User: What surface does this nanobody cover on its target, a DUF2314 domain-containing protein from Pseudomonadota?

Target: MEKRLATIEEDGWQLDDGEVIGEAHPETFWVPALAERQALQAGQLVKLIFRIVTADEQDREEQHVERMWVVVTGREGDLYSGELDNQPYCTEEMAPGMPLWFEARHVINIHKEGEEE

Starting binder: QLQLVESGGGLVQAGGSLRLSCTASGFTFGMGWFRQGPGKEREFVASISRSGTRTNYADSVKGRFTISRDNAKNTLYLQMNSLKSEDTAVYYCAAGSRPNRRITDPNSSNYYWGKGTRVTVSS

Modelled complex:
């Protein structure tokens, strides 16, 4: 996996910027504080917004937006590395364990360990 | 840094069968087999999507070779039946670095490549 963000043009998917969305929709959309998003450690779960292009057998393309969990695996400068922790609904070609790169701006939630169970 | 290791090559008589394996060190998208015969350029043999639902074969091997994969074991297979002398080659495993790419280009710099396994078909 190249050390770079995915793009629809080259990869068929990309991450949406949660900071931009939060600034545009402050009454209904919030992201974790920047300090928290910049202090992620390996093993933490973060939620990212995936924009994925699929094509049917007739090459008709659709974009799908899925909010999915990613396990943080490391960091190199401004880029975090992670592994997808969800199976997308829209495709079988991406799957849990898929490596990816992301930045703090892409993080829309950080899972907090709780005693829910 | 993904590593691919092929195995299962060897000497076999014409008409015989072999099963090649390729084990990946981690997650893989589409995968494929290529081969390079004596004095020839590397050529496409077969490819398979990660889900296994899309396969492609070179015309020279259709009906004789079957590609499959086991994602739980990170392993790609090539079942080669009715082998011919022209199937003699070093066989290479390849894996794509991206989810939407078919693995059909023998000269791609965007694939991970194994070191190859030798198959010799004697008459």
């Amino acid at each position: 996996m190249e050390k770079r963000l995915a793009t629809i043009e080259e990869d068929g998917w990309q991450l949406d910027d949660g900071e931009v969305i939060g600034e545009a929709h402050p009454e209904t959309f919030w992201v974790p504080a920047l300090a928290e998003r910049q202090a992620l450690q390996a093993g933490q779960l973060v939620k990212l917004i995936f924009r994925i292009v699929t094509a049917d057998e007739q090459d008709r393309e659709e974009q799908h937006v899925e909010r999915m969990w990613v396990v943080v695996t490391g960091r190199e400068g401004d880029l975090y590395s992670g592994e997808l922790d969800n199976q997308p609904y829209c495709t079988e070609e991406m799957a849990p364990g898929m490596p990816l790169w992301f930045e703090a701006r892409h993080v829309i939630n950080i899972h907090k360990e709780g005693e829910e169970e | 840094q993904l590593q691919l290791v092929e195995s299962g090559g060897g000497l076999v008589q014409a008409g015989g069968s072999l099963r090649l394996s390729c084990t990946a060190s981690g997650f893989t998208f589409g995968m494929g087999w290529f081969r390079q015969g004596p004095g020839k350029e590397r050529e496409f043999v077969a490819s398979i999507s990660r889900s296994g639902t899309r396969t492609n074969y070179a015309d020279s091997v259709k009906g004789r070779f079957t590609i499959s994969r086991d994602n739980a074991k990170n392993t790609l297979y090539l079942q080669m039946n009715s082998l011919k002398s022209e199937d003699t080659a070093v066989y290479y495993c390849a894996a794509g670095s991206r989810p939407n790419r078919r693995i059909t280009d023998p000269n791609s710099s965007n694939y991970y490549w194994g070191k190859g396994t030798r198959v010799t078909v004697s008459s």

Expert: It covers a partly acidic, partly hydrophobic patch: the target's stretch from Glu92 to Pro99, plus Asp11 and Trp13. Every structure and binding outcome here is a computer prediction, not a measurement. Numbering runs sequentially along each chain, without an antibody scheme.

User: Are Arg50Lys, Pro99Tyr and Asn100Phe predicted to let the binder engage the target more strongly?

Expert: Binder Arg50, in CDR2, lies against target Glu93 and hydrogen-bonds to it through its backbone. In CDR3, Pro99 rests on target Trp13, Glu93 and Met94, while Asn100 grazes target Val53. The prediction is no, less strongly. No reliable pose emerges; the two new rings may crowd the interface.

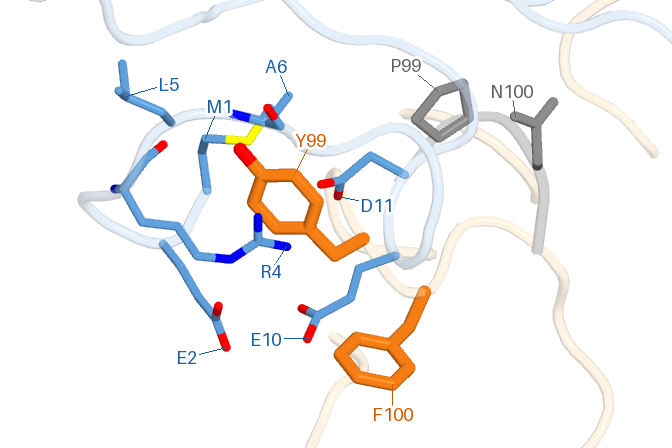
Pro99Tyr and Asn100Phe are overlaid on the earlier pose near target Glu10 and Asp11, with old side chains gray, new ones orange and target residues blue. Here and below, any dashes link polar atoms that lie close in one sampled model; some don't hold up in repeat predictions, and the text doesn't count them.

User: If built, would the Arg98Tyr, Pro99Trp candidate be expected to beat the running best?

Expert: Binder Arg98 leans on target Asp11, and Pro99 on the patch around target Trp13. Probably not; it is predicted to fall short. Its placement is uncertain, and either lost positive charge or added bulk could be responsible.

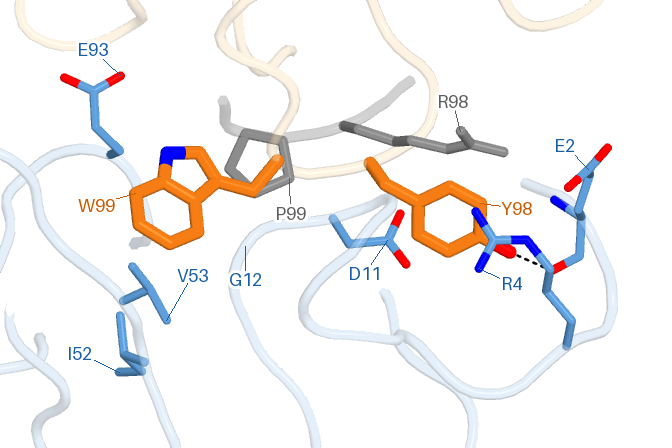
Arg98Tyr and Pro99Trp appear with target Asp11, Gly12 and Glu93.

User: How does Phe27Leu with Phe29Leu and Arg54His compare in predicted affinity?

Expert: In the binder's CDR1, Phe27 covers target Ala95, Met98 and Pro99, and Phe29 also meets Met98. Arg54, in CDR2, forms a salt bridge with target Glu93. The candidate falls short in the model. Its contacts are unresolved, but removing two rings and a charge plausibly costs both packing and attraction.

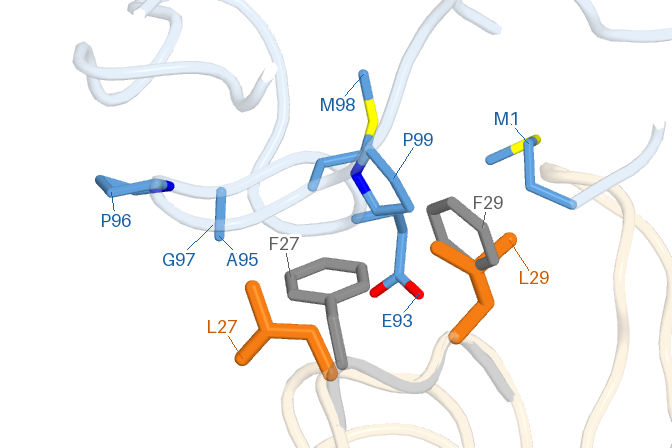
Phe27Leu and Phe29Leu are overlaid on the earlier pose near target Ala95, Met98 and Pro99.

User: Will Arg98His alone strengthen predicted binding?

Expert: It replaces the binder arginine lying against target Asp11. No, modelled binding is weaker, with no dependable pose. Histidine is shorter and mostly neutral, which may suit that acidic spot less well in this version of the loop.

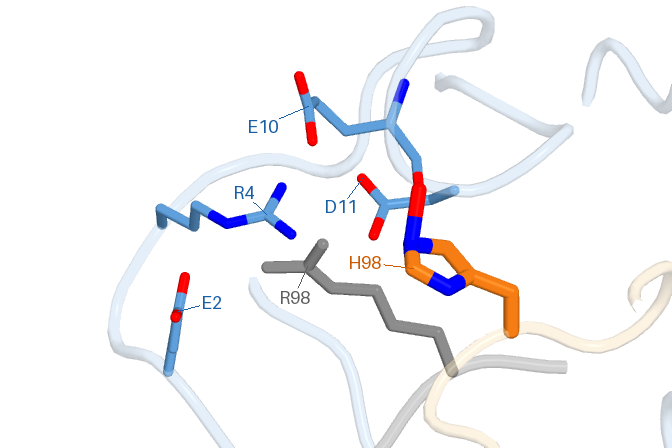
Arg98His appears with target Glu10 and Asp11.

User: Would a candidate with Phe27Lys, Phe29Met and Pro99His be expected to bind better?

Expert: Both binder phenylalanines touch target Met98, and the proline sits against target Trp13, Glu93 and Met94. Probably not; the prediction is worse. The model cannot place it confidently. A charge facing hydrophobic residues is one suspect among the three changes.

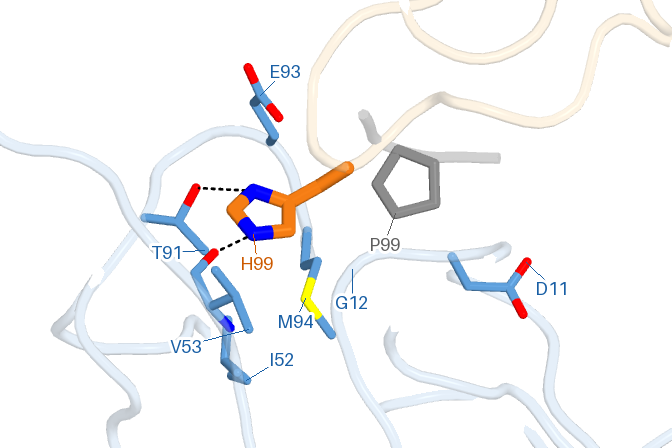
Pro99His appears with target Asp11, Glu93 and Met94.

User: How does Arg54Tyr compare with the running best in computed affinity?

Expert: Binder Arg54 pairs its charge with target Glu93. The candidate is predicted to fall short. Tyrosine's contacts are uncertain, but it cannot form a salt bridge, so it probably suits this acidic surface less well.

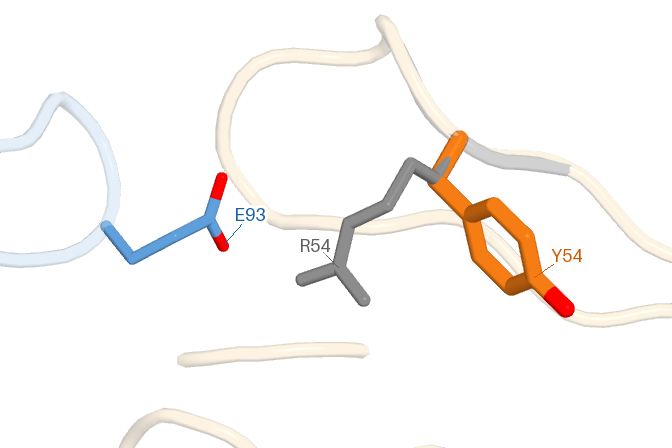
Arg54Tyr is overlaid on the earlier pose beside target Glu93.

User: Will Ser51Gly, Asn100Leu and Ser109Asp tighten modelled binding?

Expert: Binder Ser51 touches target Glu92 and hydrogen-bonds to Glu93 through both backbone and side chain. Asn100 brushes target Val53, and Ser109, in CDR3, has no stable partner. No, predicted binding weakens, and no clear pose forms. Losing Ser51's hydroxyl could matter, as could adding negative charge against an acidic target.

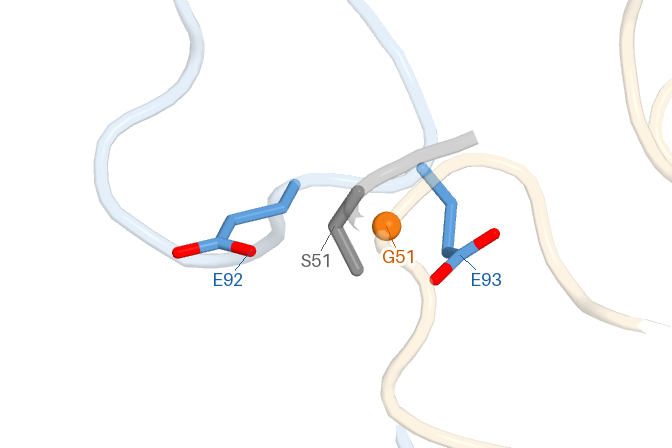
Ser51Gly appears with target Glu92 and Glu93.

User: Would Phe27Glu, Ser97Met and Arg98Phe together be expected to beat the running best?

Expert: Binder Phe27 covers the patch around target Met98, Ser97 has no lasting contact, and Arg98 meets target Asp11. Probably not; the candidate is predicted to trail. Its geometry is unsettled, though a carboxylate seems a poor replacement for a ring on a hydrophobic surface.

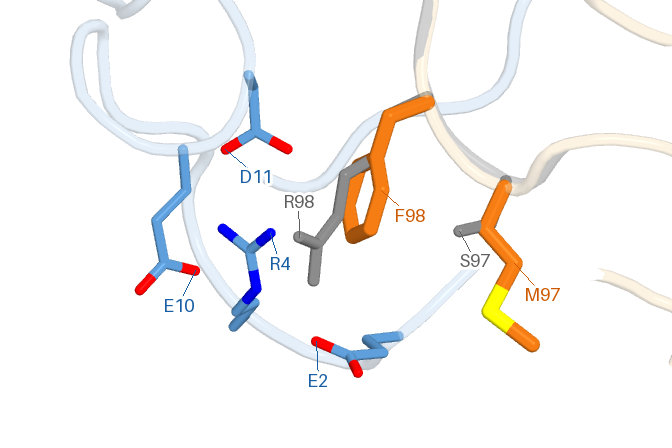
Arg98Phe and Ser97Met are overlaid on the earlier pose near target Glu10 and Asp11.

User: Where do Arg50Met, Arg54Lys and Arg98Tyr leave predicted affinity?

Expert: Binder Arg50 and Arg54 engage target Glu93, while Arg98 touches target Asp11. Computed affinity falls below the running best. There is no trustworthy pose, but the drop in positive charge may reduce attraction to these acids.

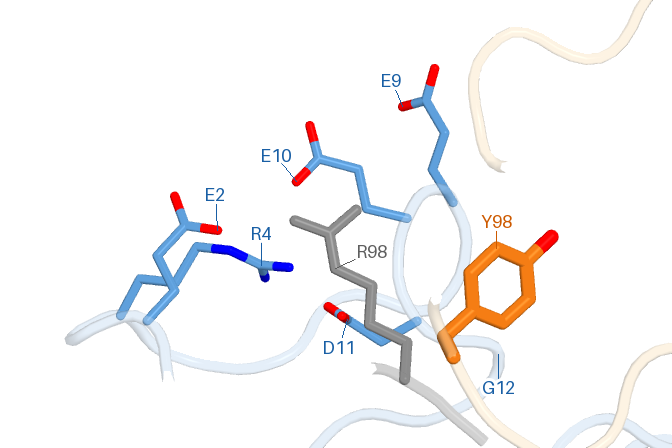
Arg98Tyr appears with target Glu10, Asp11 and Gly12.

User: Is Phe29Ile predicted to make the binder hold on more strongly?

Expert: Binder Phe29 rests against target Met98. No, less strongly in the model. Isoleucine's placement is unclear; a flat ring may fit against methionine better than a branched chain does.

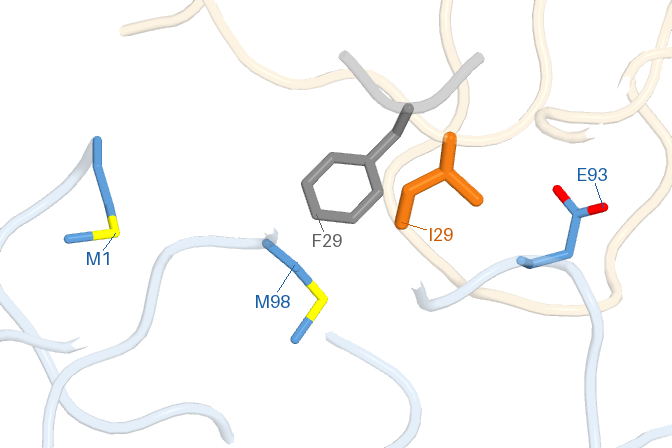
Phe29Ile appears with target Glu93 and Met98.

User: If built, would Phe27Met be expected to bind better?

Expert: Binder Phe27 spans target Ala95, Met98 and Pro99. Probably not; it is predicted to fall short, without a reliable pose. Since methionine is also hydrophobic, the ring's breadth and rigidity seem to matter.

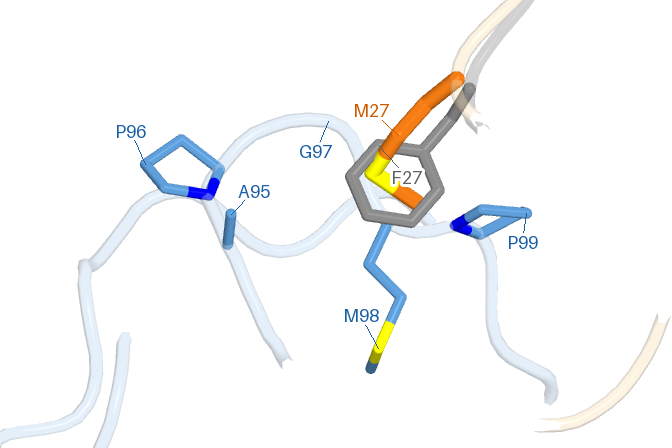
Phe27Met is overlaid on the earlier pose near target Ala95, Met98 and Pro99.

User: How does Gly96Pro compare in modelled affinity?

Expert: Binder Gly96, near the start of CDR3, makes no consistent target contact. The candidate is predicted to do worse. With no clear pose, contacts offer no explanation, though proline might forbid a loop shape that glycine allows.

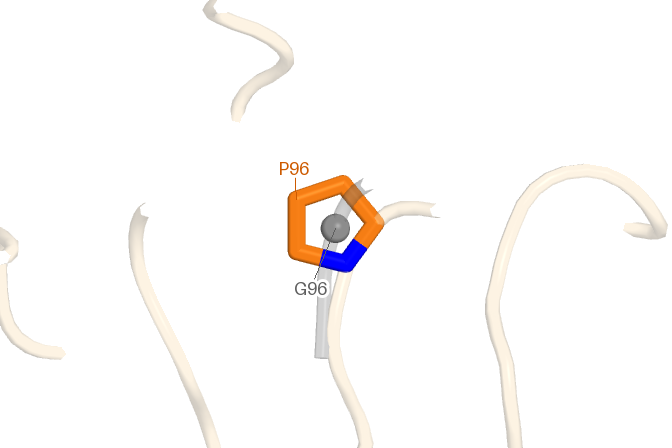
Gly96Pro is overlaid on the earlier pose, with no target residue close enough to draw.

User: Will Ser49Met strengthen predicted binding?

Expert: Binder Ser49, in CDR2, only skims target Glu93. Yes, modelled binding is stronger, and this candidate becomes the running best. Met49 now lies against Glu93, so its longer reach probably adds useful packing.

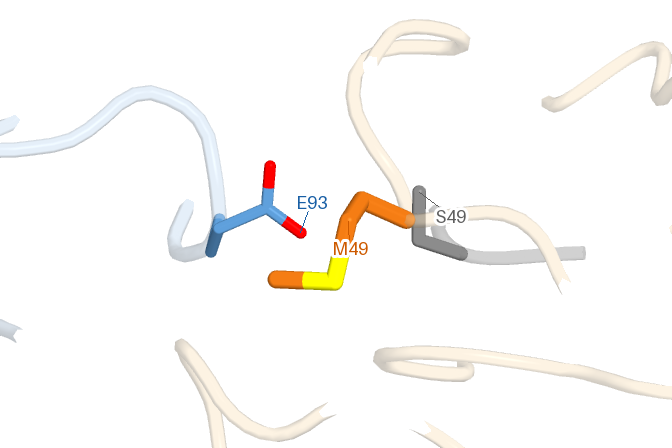
Ser49Met appears beside target Glu93.

User: Would adding Met49Phe, Arg54Ile and Pro99Thr be expected to beat that design?

Expert: Binder Met49 contacts target Glu93, Arg54 now lacks a steady partner, and Pro99 still sits on target Trp13, Glu93 and Met94. Probably not; it is predicted to fall far short, so Met49 stays. No dependable pose emerges. A rigid ring at 49, lost charge at 54 or a hydroxyl at 99 could each contribute.

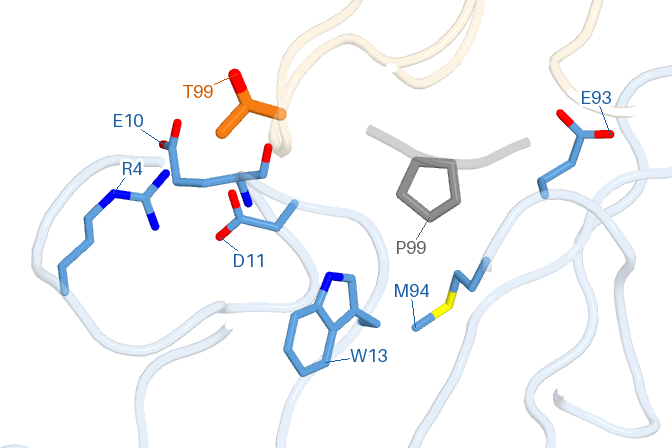
Pro99Thr is overlaid on the earlier pose near target Trp13, Glu93 and Met94.

User: How does Phe27Trp with Ser109Lys compare in predicted affinity?

Expert: In the running best, binder Phe27 covers target Ala95, Gly97, Met98 and Pro99, while Ser109 has no regular contact. The candidate outperforms it in the model, and both substitutions carry forward. Trp27 covers the same residues, and Lys109 finds no steady partner. A broader ring or longer-range attraction to the acidic target may help, but their effects cannot be separated.

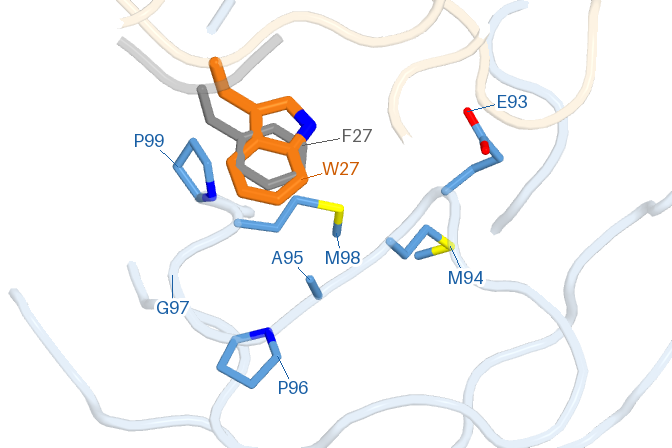
Phe27Trp appears with target Ala95, Gly97, Met98 and Pro99.

User: Are Ser97Thr, Arg98His and Pro99Val predicted to let the binder engage more strongly?

Expert: Binder Ser97 grazes target Glu10 and Asp11, Arg98 leans on Asp11, and Pro99 meets target Trp13, Glu93 and Met94. Yes, far more strongly in the prediction, and all three join the running best.

Thr97 still makes only glancing contact. His98 lies against target Asp11 and Gly12 and hydrogen-bonds to Gly12's backbone. Val99 keeps proline's partners, adds Gly12, and forms a backbone-to-backbone hydrogen bond with Asp11. Elsewhere, binder Trp27 reaches target Met94, Arg54 forms a salt bridge with target Asp59, and Asn100 meets target Ala55. The binder loses Met49's packing on Glu93, Asn100's hydrogen bond to target Thr91, and Arg101's salt bridge with target Glu61.

Valine has the backbone NH that proline lacks, which may let the loop settle differently, though no single substitution can take the credit. Arg98His alone is unfavorable in the starting design, so its effect seems to depend on context.

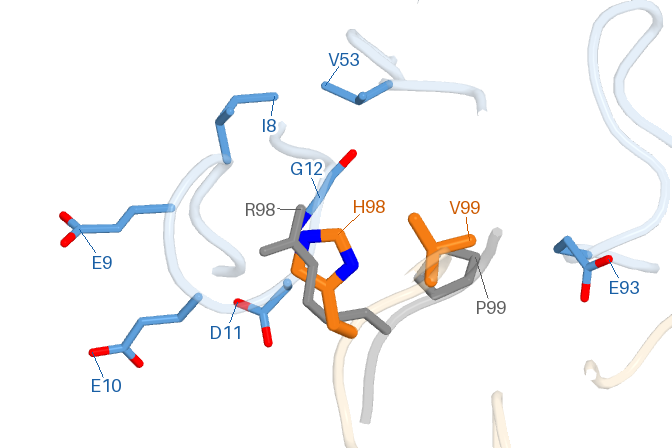
Pro99Val and Arg98His appear with target Glu10, Asp11, Gly12 and Glu93.

User: If built, would Trp27Leu be expected to beat the running best?

Expert: Binder Trp27 spreads across target Met94, Ala95, Gly97, Met98 and Pro99. Probably not; it is predicted to fall far short. Leu27 holds no steady contact and the pose shifts, with binder Asn100 and Arg102 losing their hydrogen bonds to the backbones of target Val53 and Glu57, respectively. The large ring may therefore help position the whole binder.

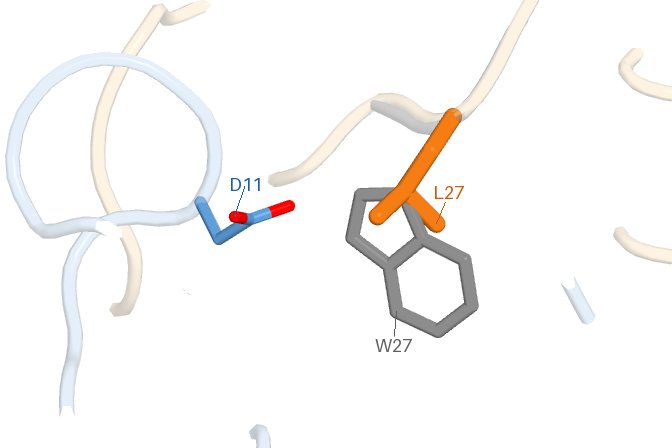
Trp27Leu appears with target Asp11, with the old binder overlaid on the new pose.

User: Which design is best overall, and what does this target want from a binder?

Expert: The best carries Phe27Trp, Ser49Met, Ser97Thr, Arg98His, Pro99Val and Ser109Lys, and is predicted to bind far better than the start, with a confidently modelled interface.

Final binder: QLQLVESGGGLVQAGGSLRLSCTASGWTFGMGWFRQGPGKEREFVASIMRSGTRTNYADSVKGRFTISRDNAKNTLYLQMNSLKSEDTAVYYCAAGTHVNRRITDPNSKNYYWGKGTRVTVSS

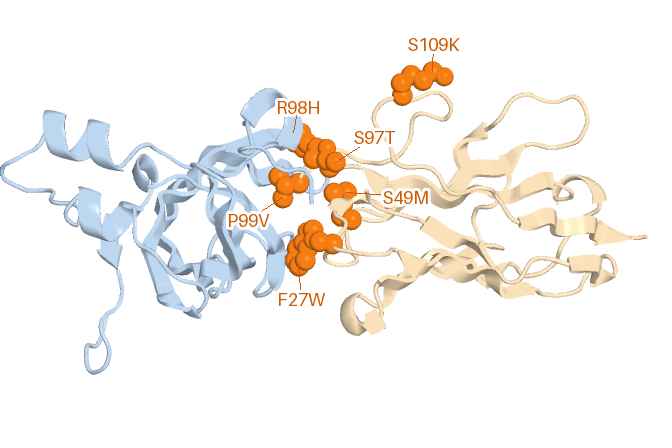
The whole final complex shows the target in pale blue and the binder in pale orange, with side chains that differ from the start as orange spheres.

The predictions favor aromatic rings in CDR1: tryptophan at binder position 27 over the target's Met94 to Pro99 stretch, and phenylalanine at 29 against target Met98. In CDR2, they favor keeping Ser51 and the backbone of Arg50 hydrogen-bonded to target Glu93, with arginine at 54 available for a salt bridge. Methionine at 49 helps when introduced, although its packing does not persist.

In CDR3, they favor Thr97, His98 and Val99 as a set, with hydrogen bonds to the target backbone at Asp11 and Gly12 and a compact hydrophobic side chain against target Trp13 and Met94. Polar groups complete the interface: binder Asn100 bonds to target Val53, Arg102 to target Glu57 and Asp59, and Tyr112 to target Glu2.

The predictions argue against nonaromatic replacements at binder positions 27 and 29, tyrosine at 54 and proline at 96. Rings at 99 also look unpromising, though they appear only alongside other substitutions.